# Designing a minibinder against a gluconate 2-dehydrogenase subunit 3 family protein

Our target was a gluconate 2-dehydrogenase subunit 3 family protein from Gemmatimonadota.

Target sequence: MERRELIQWLVATAGLRALDGLAPADLFALGRDIHRDTTSHAAGRTLTAHAEQTVAIAAERIIPATETPGATDAGVSAFIEKMLTDWHTPAERERFLAGLQDLDARCRARASRDFVACSEADQVAVLTALDDAHEEWFDRLKYLTVYGYCTSEVGQRALGLFPLPWRYDGCAPVDAAH

Starting binder sequence: SREETIAQLEQIEKAVKEINKNMFGDVRSQPFAFIRIVLEEISKQYPEDKEIQSMIQEILDLM

Predicted structure:
């Protein structure tokens, strides 16, 4: 049984917090592998088109483009879709999806529009309220956004996280080394 | 190497300052938890290097 499949099974049964037990090298390698997988499976399996657009915009508000790239340029929205599909329990997934519905309900109450259709100022205001309330699903969105950013090539270069300290040897093992 | 590690820490500090500049004016005042993980690993690799430890602490204080 491959290590990734074992970890995926553990996450699927015990929840995403199972990743807290990984050594740093394994945690970062998993994130990089997930990014690699998104290039061949762009279409999501968990999010509707509307929900996918909501997540992409929300992630960009969390890590906006500045002098450094934002969440969009780092491929974070596709990363989050993959994480929700393959690396969450059904209960965790349902709570996240319900959170996206609550986000739209809050936006409709504030501005008579779903989140995607709100102004940037209204989007930021509603997300700030969720952050101030420590809503669990929003804490999850922040975690996934940061994990996806910090494990992307774009994010690592922007943050000075390349090379990673536990992988600095200049040689990636395949069949020849390890 | 120590020299490459110091250069990397300088780059991380610059990135954290840039992110903080924008995140204080943004809805998401979030430290990058994964930056902390990398800093902790560097700290373990140079446990008695006072310059490296001081640089790490300065970055952590920004976060």
């Amino acid at each position: 049984m491959e290590r990734r499949e074992l970890i995926q099974w553990l996450v699927a049964t015990a929840g995403l917090r199972a990743l807290d037990g990984l050594a740093p090298a394994d945690l970062f390698a998993l994130g990089r592998d997930i990014h690699r997988d998104t290039t061949s499976h762009a279409a999501g399996r968990t999010l509707t088109a509307h929900a996918e657009q909501t997540v992409a915009i929300a992630a960009e508000r969390i890590i906006p483009a500045t002098e450094t790239p934002g969440a969009t340029d780092a491929g974070v929205s596709a990363f989050i879709e993959k994480m929700l599909t393959d690396w969450h329990t059904p209960a965790e997934r349902e709570r996240f999806l319900a959170g996206l519905q609550d986000l739209d309900a809050r936006c409709r109450a504030r501005a008579s529009r779903d989140f995607v259709a709100c102004s940037e100022a209204d989007q930021v205001a509603v997300l700030t309220a969720l952050d101030d309330a420590h809503e669990e699903w929003f804490d999850r969105l922040k975690y996934l956004t940061v994990y996806g950013y910090c494990t992307s090539e774009v994010g690592q270069r922007a943050l000075g996280l390349f090379p990673l300290p536990w992988r600095y040897d200049g040689c990636a093992p395949v069949d020849a080394a390890h | 190497s120590r020299e490459e590690t110091i250069a990397q820490l300088e780059q991380i500090e610059k990135a954290v300052k840039e992110i903080n500049k924008n995140m204080f004016g943004d809805v998401r005042s979030q430290p990058f938890a994964f930056i902390r993980i990398v800093l902790e690993e560097i700290s373990k690799q140079y446990p008695e290097d006072k310059e490296i430890q001081s640089m790490i602490q300065e970055i952590l204080d920004l976060m």

Every structure and every effect on binding described here came from computation, and none was measured.

## Round 1

We began with four binder changes: Gln8 to Met, Glu18 to Lys, Met23 to Tyr and Phe34 to Leu. The modelled interface deteriorated sharply.

Consider what was given up. Gln8, on the binder's first helix, had hydrogen-bonded to the target backbone at Gly160 and Pro163, a job that suits methionine poorly. Phe34, on the second helix, had nestled among the target's Leu27, Phe28, Val146, Tyr147 and Cys150, a hydrophobic patch that leucine would cover less fully. Either loss could have mattered, but the variant could not be placed reliably.

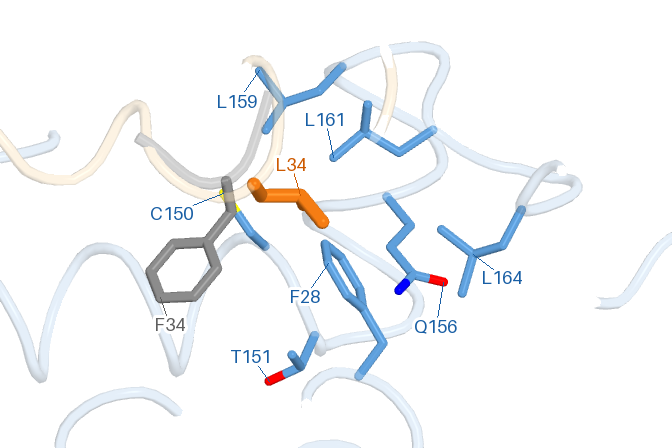
Phe34 to Leu, overlaid on the parent's pose near target Phe28, Cys150 and Leu161, with the old side chain gray, the new one orange and target residues blue. Dashes in these pictures mark polar contacts in a single prediction; the description keeps to bonds found in a majority of the models.

## Round 2

Next came Gln8 to Ser and Ile12 to Tyr, both on the first helix. Again the modelled interface deteriorated badly, leaving no trustworthy placement.

Serine may have been too short to reach the backbone that glutamine had bonded to. Tyrosine may also have been too bulky where Ile12 had rested against the target's Gly160.

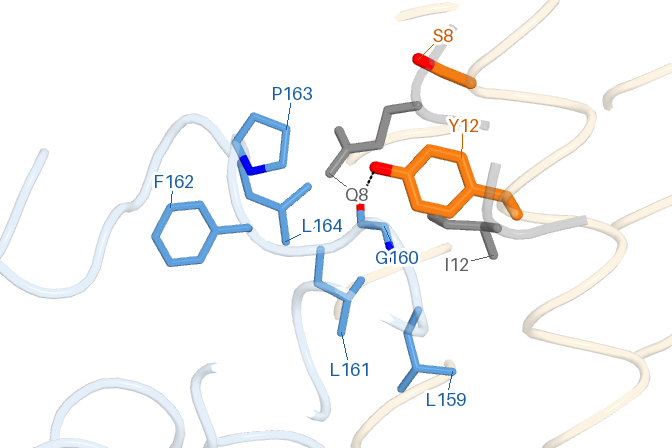
Gln8 to Ser and Ile12 to Tyr, beside the target stretch from Leu159 to Leu164.

## Round 3

With Ile12 to Glu, Glu18 to Asn, Phe34 to Tyr and Ile37 to Trp, the modelled interface deteriorated severely.

The new contacts were uncertain, so let us reason from the old. Ile37 had lain against the target's Pro24 and Trp166, and tryptophan would need much more room there. Meanwhile, a charge at position 12 and a hydroxyl at 34 brought polarity to two nonpolar contact residues.

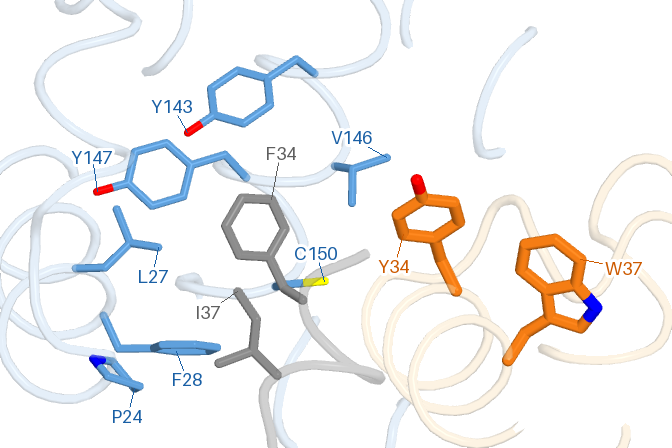
Phe34 to Tyr and Ile37 to Trp, overlaid on the parent's pose near target Pro24, Phe28 and Tyr147.

## Round 4

This round combined Ile12 to Gln, Val27 to Met, Phe34 to Tyr and Val38 to Gly. The modelled interface deteriorated, and the binder's position was unresolved.

The binder's Val27 had lacked a steady partner, but Val38 had fitted against the target's Leu161, Pro165 and Trp166. Glycine offers no side chain and tends to loosen a helix, which made it one plausible culprit.

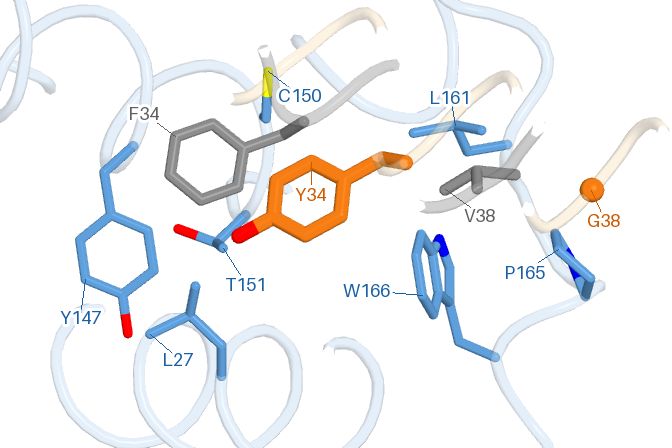
Phe34 to Tyr and Val38 to Gly, with target Tyr147, Leu161, Pro165 and Trp166.

## Round 5

What about Gln11 to Glu, Glu18 to Ala, Asn22 to Thr and Gln30 to Glu? The modelled interface deteriorated greatly, with no dependable arrangement to inspect.

In the parent sequence, Gln11 had hydrogen-bonded to the backbone of target Arg157, Asn22 had touched target Thr66, and Gln30 had leaned on target Lys142 and Val146. Glutamate cannot donate a hydrogen bond as glutamine does, and its charge is costly to bury, so similar shape may not have been enough.

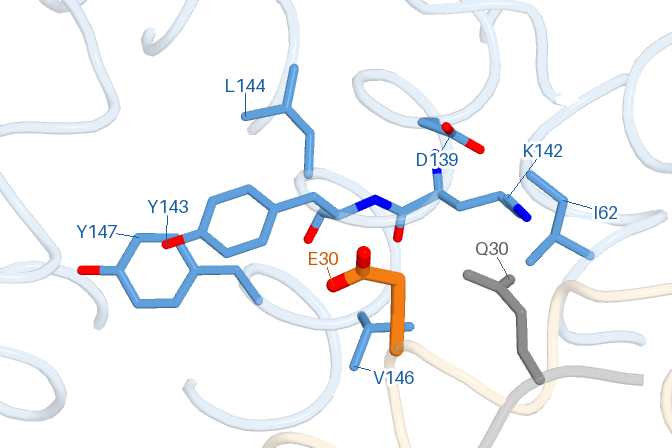
Gln30 to Glu, overlaid on the parent's pose near target Asp139, Lys142 and Val146.

## Round 6

The changes here were Glu4 to Trp, Ala15 to Thr, Ile19 to Tyr and Ala33 to Leu. The modelled interface deteriorated, so the starting design remained the parent sequence.

Glu4 and Ala33 had made no lasting contact, whereas Ala15 and Ile19 had both met the target's Leu159. Larger, more polar side chains might have disturbed that fit, though the prediction was too uncertain to show it.

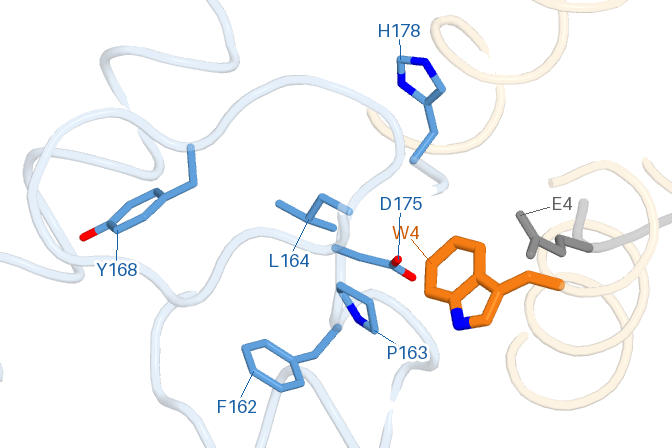
Glu4 to Trp, with target Phe162, Pro163, Leu164 and Tyr168.

## Round 7

Then came Glu18 to Trp and Pro31 to Leu. The modelled interface improved greatly, and both changes entered the parent sequence.

Glu18 had sat near the target's similarly charged Glu67. Tryptophan instead lay against target Glu67 and Thr68 and hydrogen-bonded to Thr66 and Thr68. On the second helix, Pro31 had had no steady partner, while leucine reached the target's Val146. Removing a proline may also have steadied that helix.

The binder shifted, bringing its Gln30 onto target Tyr143 and its Asp26 near target Asp139, while Gln11 and Asn22 largely lost their contacts. Added packing plausibly outweighed these costs, but we could not divide the credit between the changes.

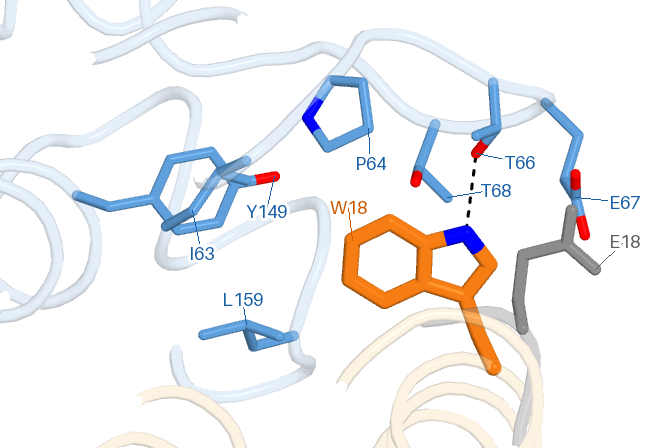
Glu18 to Trp, with target Thr66, Glu67, Thr68 and Tyr149.

## Round 8

Gln11 to Phe, Ile19 to Lys, Asp26 to Ser and Phe34 to Arg were tried on the new parent sequence. The modelled interface deteriorated steeply, and no reliable pose emerged.

Gln11 and Ile19 had only grazed the target, while Asp26 had formed a salt bridge with its Lys142. The likeliest trouble was arginine at position 34, which offered a charge to the hydrophobic patch that had held phenylalanine.

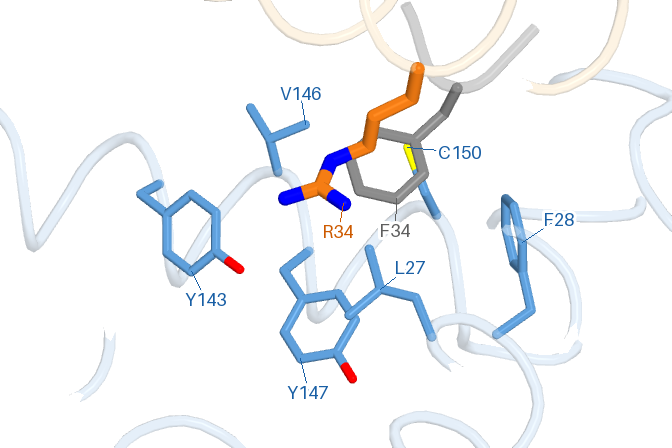
Phe34 to Arg, with target Leu27, Phe28, Val146 and Tyr147.

## Round 9

After Ile12 to Val, Asn22 to Leu, Ile37 to Met and Glu51 to Lys, the modelled interface improved. All four were carried forward.

Flexible Met37 kept isoleucine's contacts with target Pro24 and Phe28, exchanging Trp166 for Leu27. Val12 stayed on target Gly160 but let go of Leu161. The binder's Leu22 merely brushed the target, and Lys51, on the third helix, made no steady contact.

The pose moved too: Gln11 hydrogen-bonded to the backbone of target Ala158, and Trp18 gained target Ile63. The benefit may have come from this overall resettling.

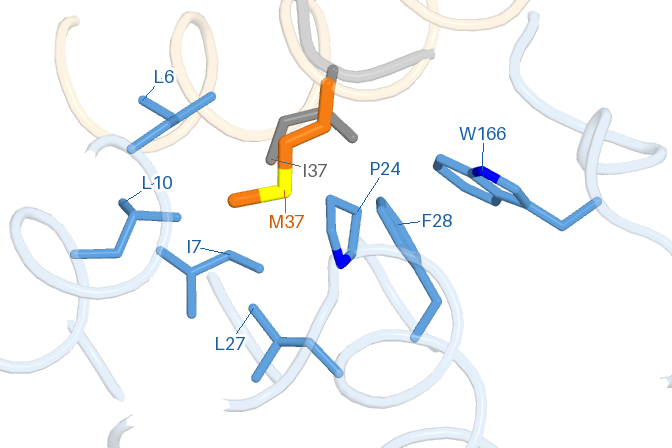
Ile37 to Met, with target Pro24, Leu27, Phe28 and Trp166.

## Round 10

Now take Gln8 to Tyr, Val12 to Gln, Phe24 to Lys and Gln30 to Tyr. The modelled interface deteriorated heavily, and the binder could not be positioned with confidence.

Phe24, in the loop between the first two helices, had rested against the target's Ile62, Leu127, Asp131, Phe138 and Lys142. Lysine would be a poor substitute for that broad ring. The variant also gave up the Gln8 amide that had bonded to the target backbone, so several losses may have added up.

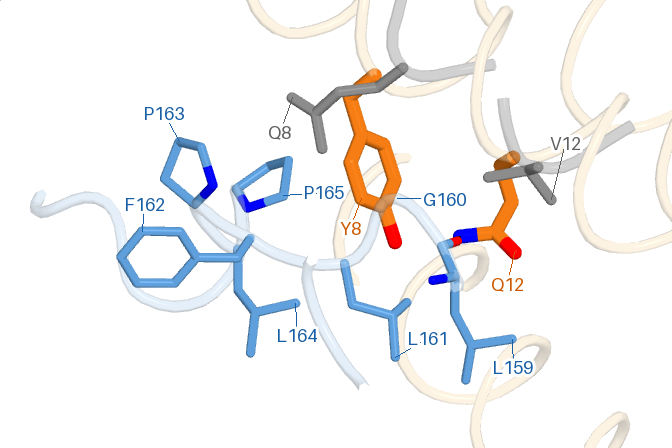
Gln8 to Tyr and Val12 to Gln, beside the target stretch from Leu159 to Pro165.

## Round 11

Trp18 to Asp with Asp26 to Ser left the modelled interface essentially unchanged, and neither was kept.

Asp18 lost tryptophan's packing against the target's Ile63, Thr68, Tyr149 and Leu159. Ser26 replaced the salt bridge to target Lys142 with a hydrogen bond, and removed a negative charge near target Asp131 and Asp139. Perhaps that relief offset the lost packing. Or perhaps Trp18 mattered less than its contacts suggested, and Leu31 had supplied much of the gain in round 7.

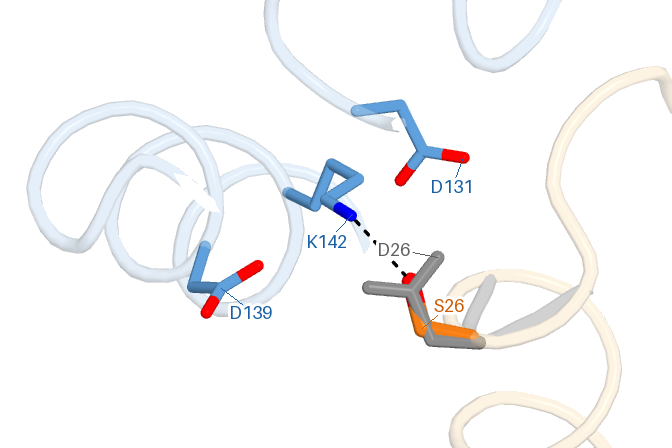
Asp26 to Ser, with target Asp131, Asp139 and Lys142.

## Round 12

With Val12 to Met and Met37 to Ile, the modelled interface held about level, and the parent sequence stayed.

Met12 touched the target's Gly160 just as valine had. Ile37 kept target Pro24 and returned to Trp166, leaving Leu27 and Phe28. One set of hydrophobic contacts apparently served about as well as the other, which argued against Met37 alone explaining round 9.

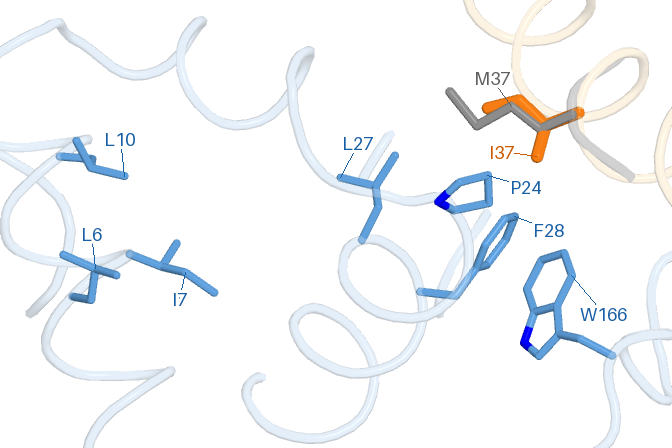
Met37 to Ile, with target Pro24, Leu27, Phe28 and Trp166.

## Round 13

Ser29 to Asp and Phe34 to Trp followed. The modelled interface neither improved nor deteriorated appreciably, so the pair was set aside.

Position 29 had no steady contact before or after. Trp34 retained the target's Leu27, Phe28, Tyr147 and Cys150, losing Tyr143 and Val146 but adding Thr151. The patch seemed able to accept a larger aromatic ring without rewarding it.

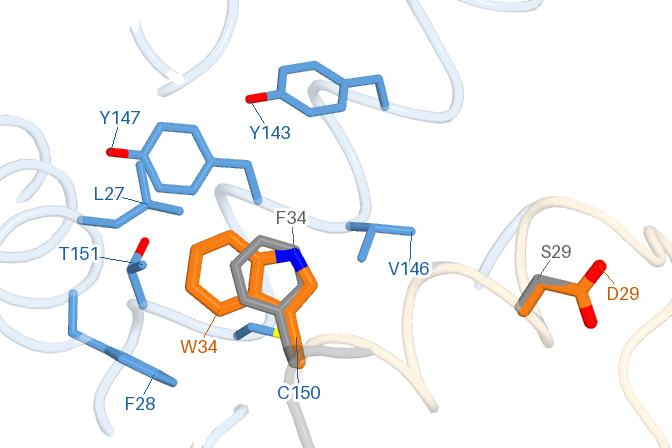
Phe34 to Trp and Ser29 to Asp, with target Phe28, Tyr147, Cys150 and Thr151.

## Round 14

This variant carried Gln11 to Phe, Met23 to Val, Phe24 to Ile and Phe34 to Lys. The modelled interface deteriorated drastically, leaving its geometry in doubt.

Both well-packed phenylalanines were gone, along with the Gln11 amide and the methionine that had touched target Val124. Lysine at 34 recalled the arginine of round 8, but both variants also carried Phe11, so charge was only a likely explanation.

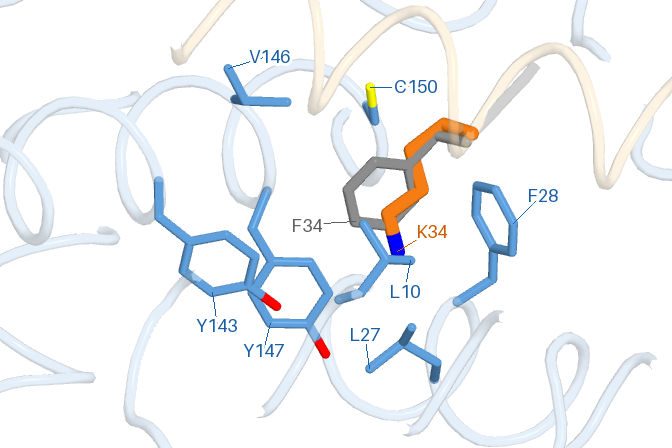
Phe34 to Lys, overlaid on the parent's pose near target Leu27, Phe28, Val146 and Tyr147.

## Round 15

With Asp26 to Tyr, Gln30 to Phe, Lys44 to Asp and Gln45 to Phe, the modelled interface deteriorated sharply.

Here we could see new contacts. Tyr26 reached the target's Trp9 and hydrogen-bonded to its Thr13, while Phe30 added target Leu10. But the salt bridge to target Lys142 disappeared, as did Gln45's hydrogen bond to the backbone of target Pro165. Position 44 remained without a partner. The binder also shifted, drawing Phe34 away from target Leu27 and Tyr143. The new rings may have won their contacts at the expense of a better overall fit.

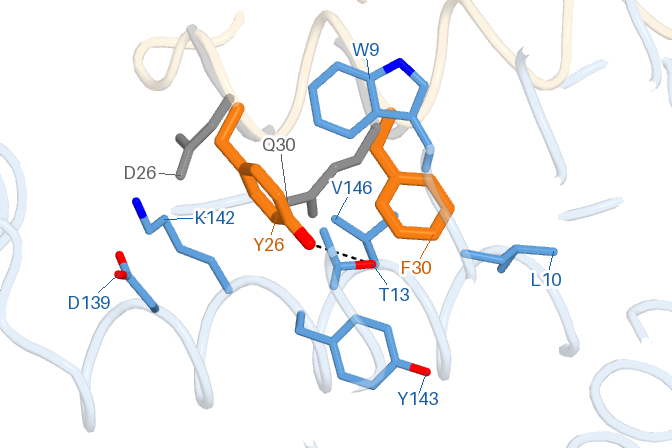
Asp26 to Tyr and Gln30 to Phe, with target Trp9, Leu10, Thr13 and Lys142.

## What the predictions favored

The best design came from round 9. It carried Val12, Trp18, Leu22, Leu31, Met37 and Lys51, and its confidently modelled interface was greatly improved over the start.

Final binder sequence: SREETIAQLEQVEKAVKWINKLMFGDVRSQLFAFIRMVLEEISKQYPEDKKIQSMIQEILDLM

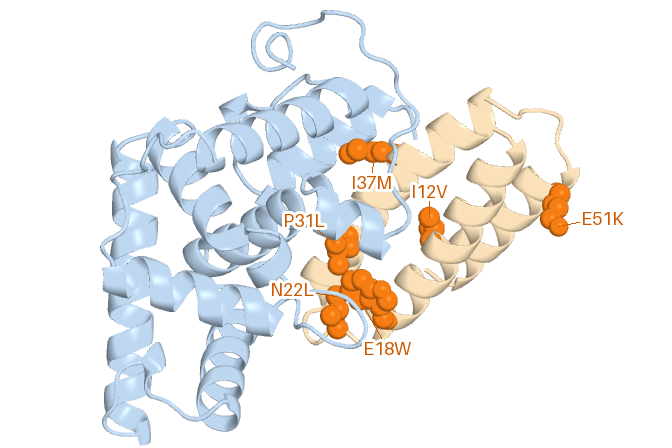
The whole final complex, with the target pale blue, the binder pale orange and side chains that differ from the start as orange spheres.

So what did this target want? The predictions favored a hydrophobic face on the binder's second helix: leucine at 31, phenylalanine or tryptophan at 34, methionine or isoleucine at 37, and valine at 38. Phe24 extended that surface from the loop, while Ala15 and Ile19 covered the target's Leu159. Glutamines at binder positions 8, 11 and 45 supplied hydrogen bonds to the target backbone. Trp18 packed well, but was replaceable when Ser26 came with the change.

The predictions disfavored variants that put a charge, leucine or tyrosine at 34, replaced Phe24 or those glutamines, stripped 38 to glycine, or placed aromatic rings at 26 and 30. Because changes always came in groups, these warnings apply most firmly to the combinations tried.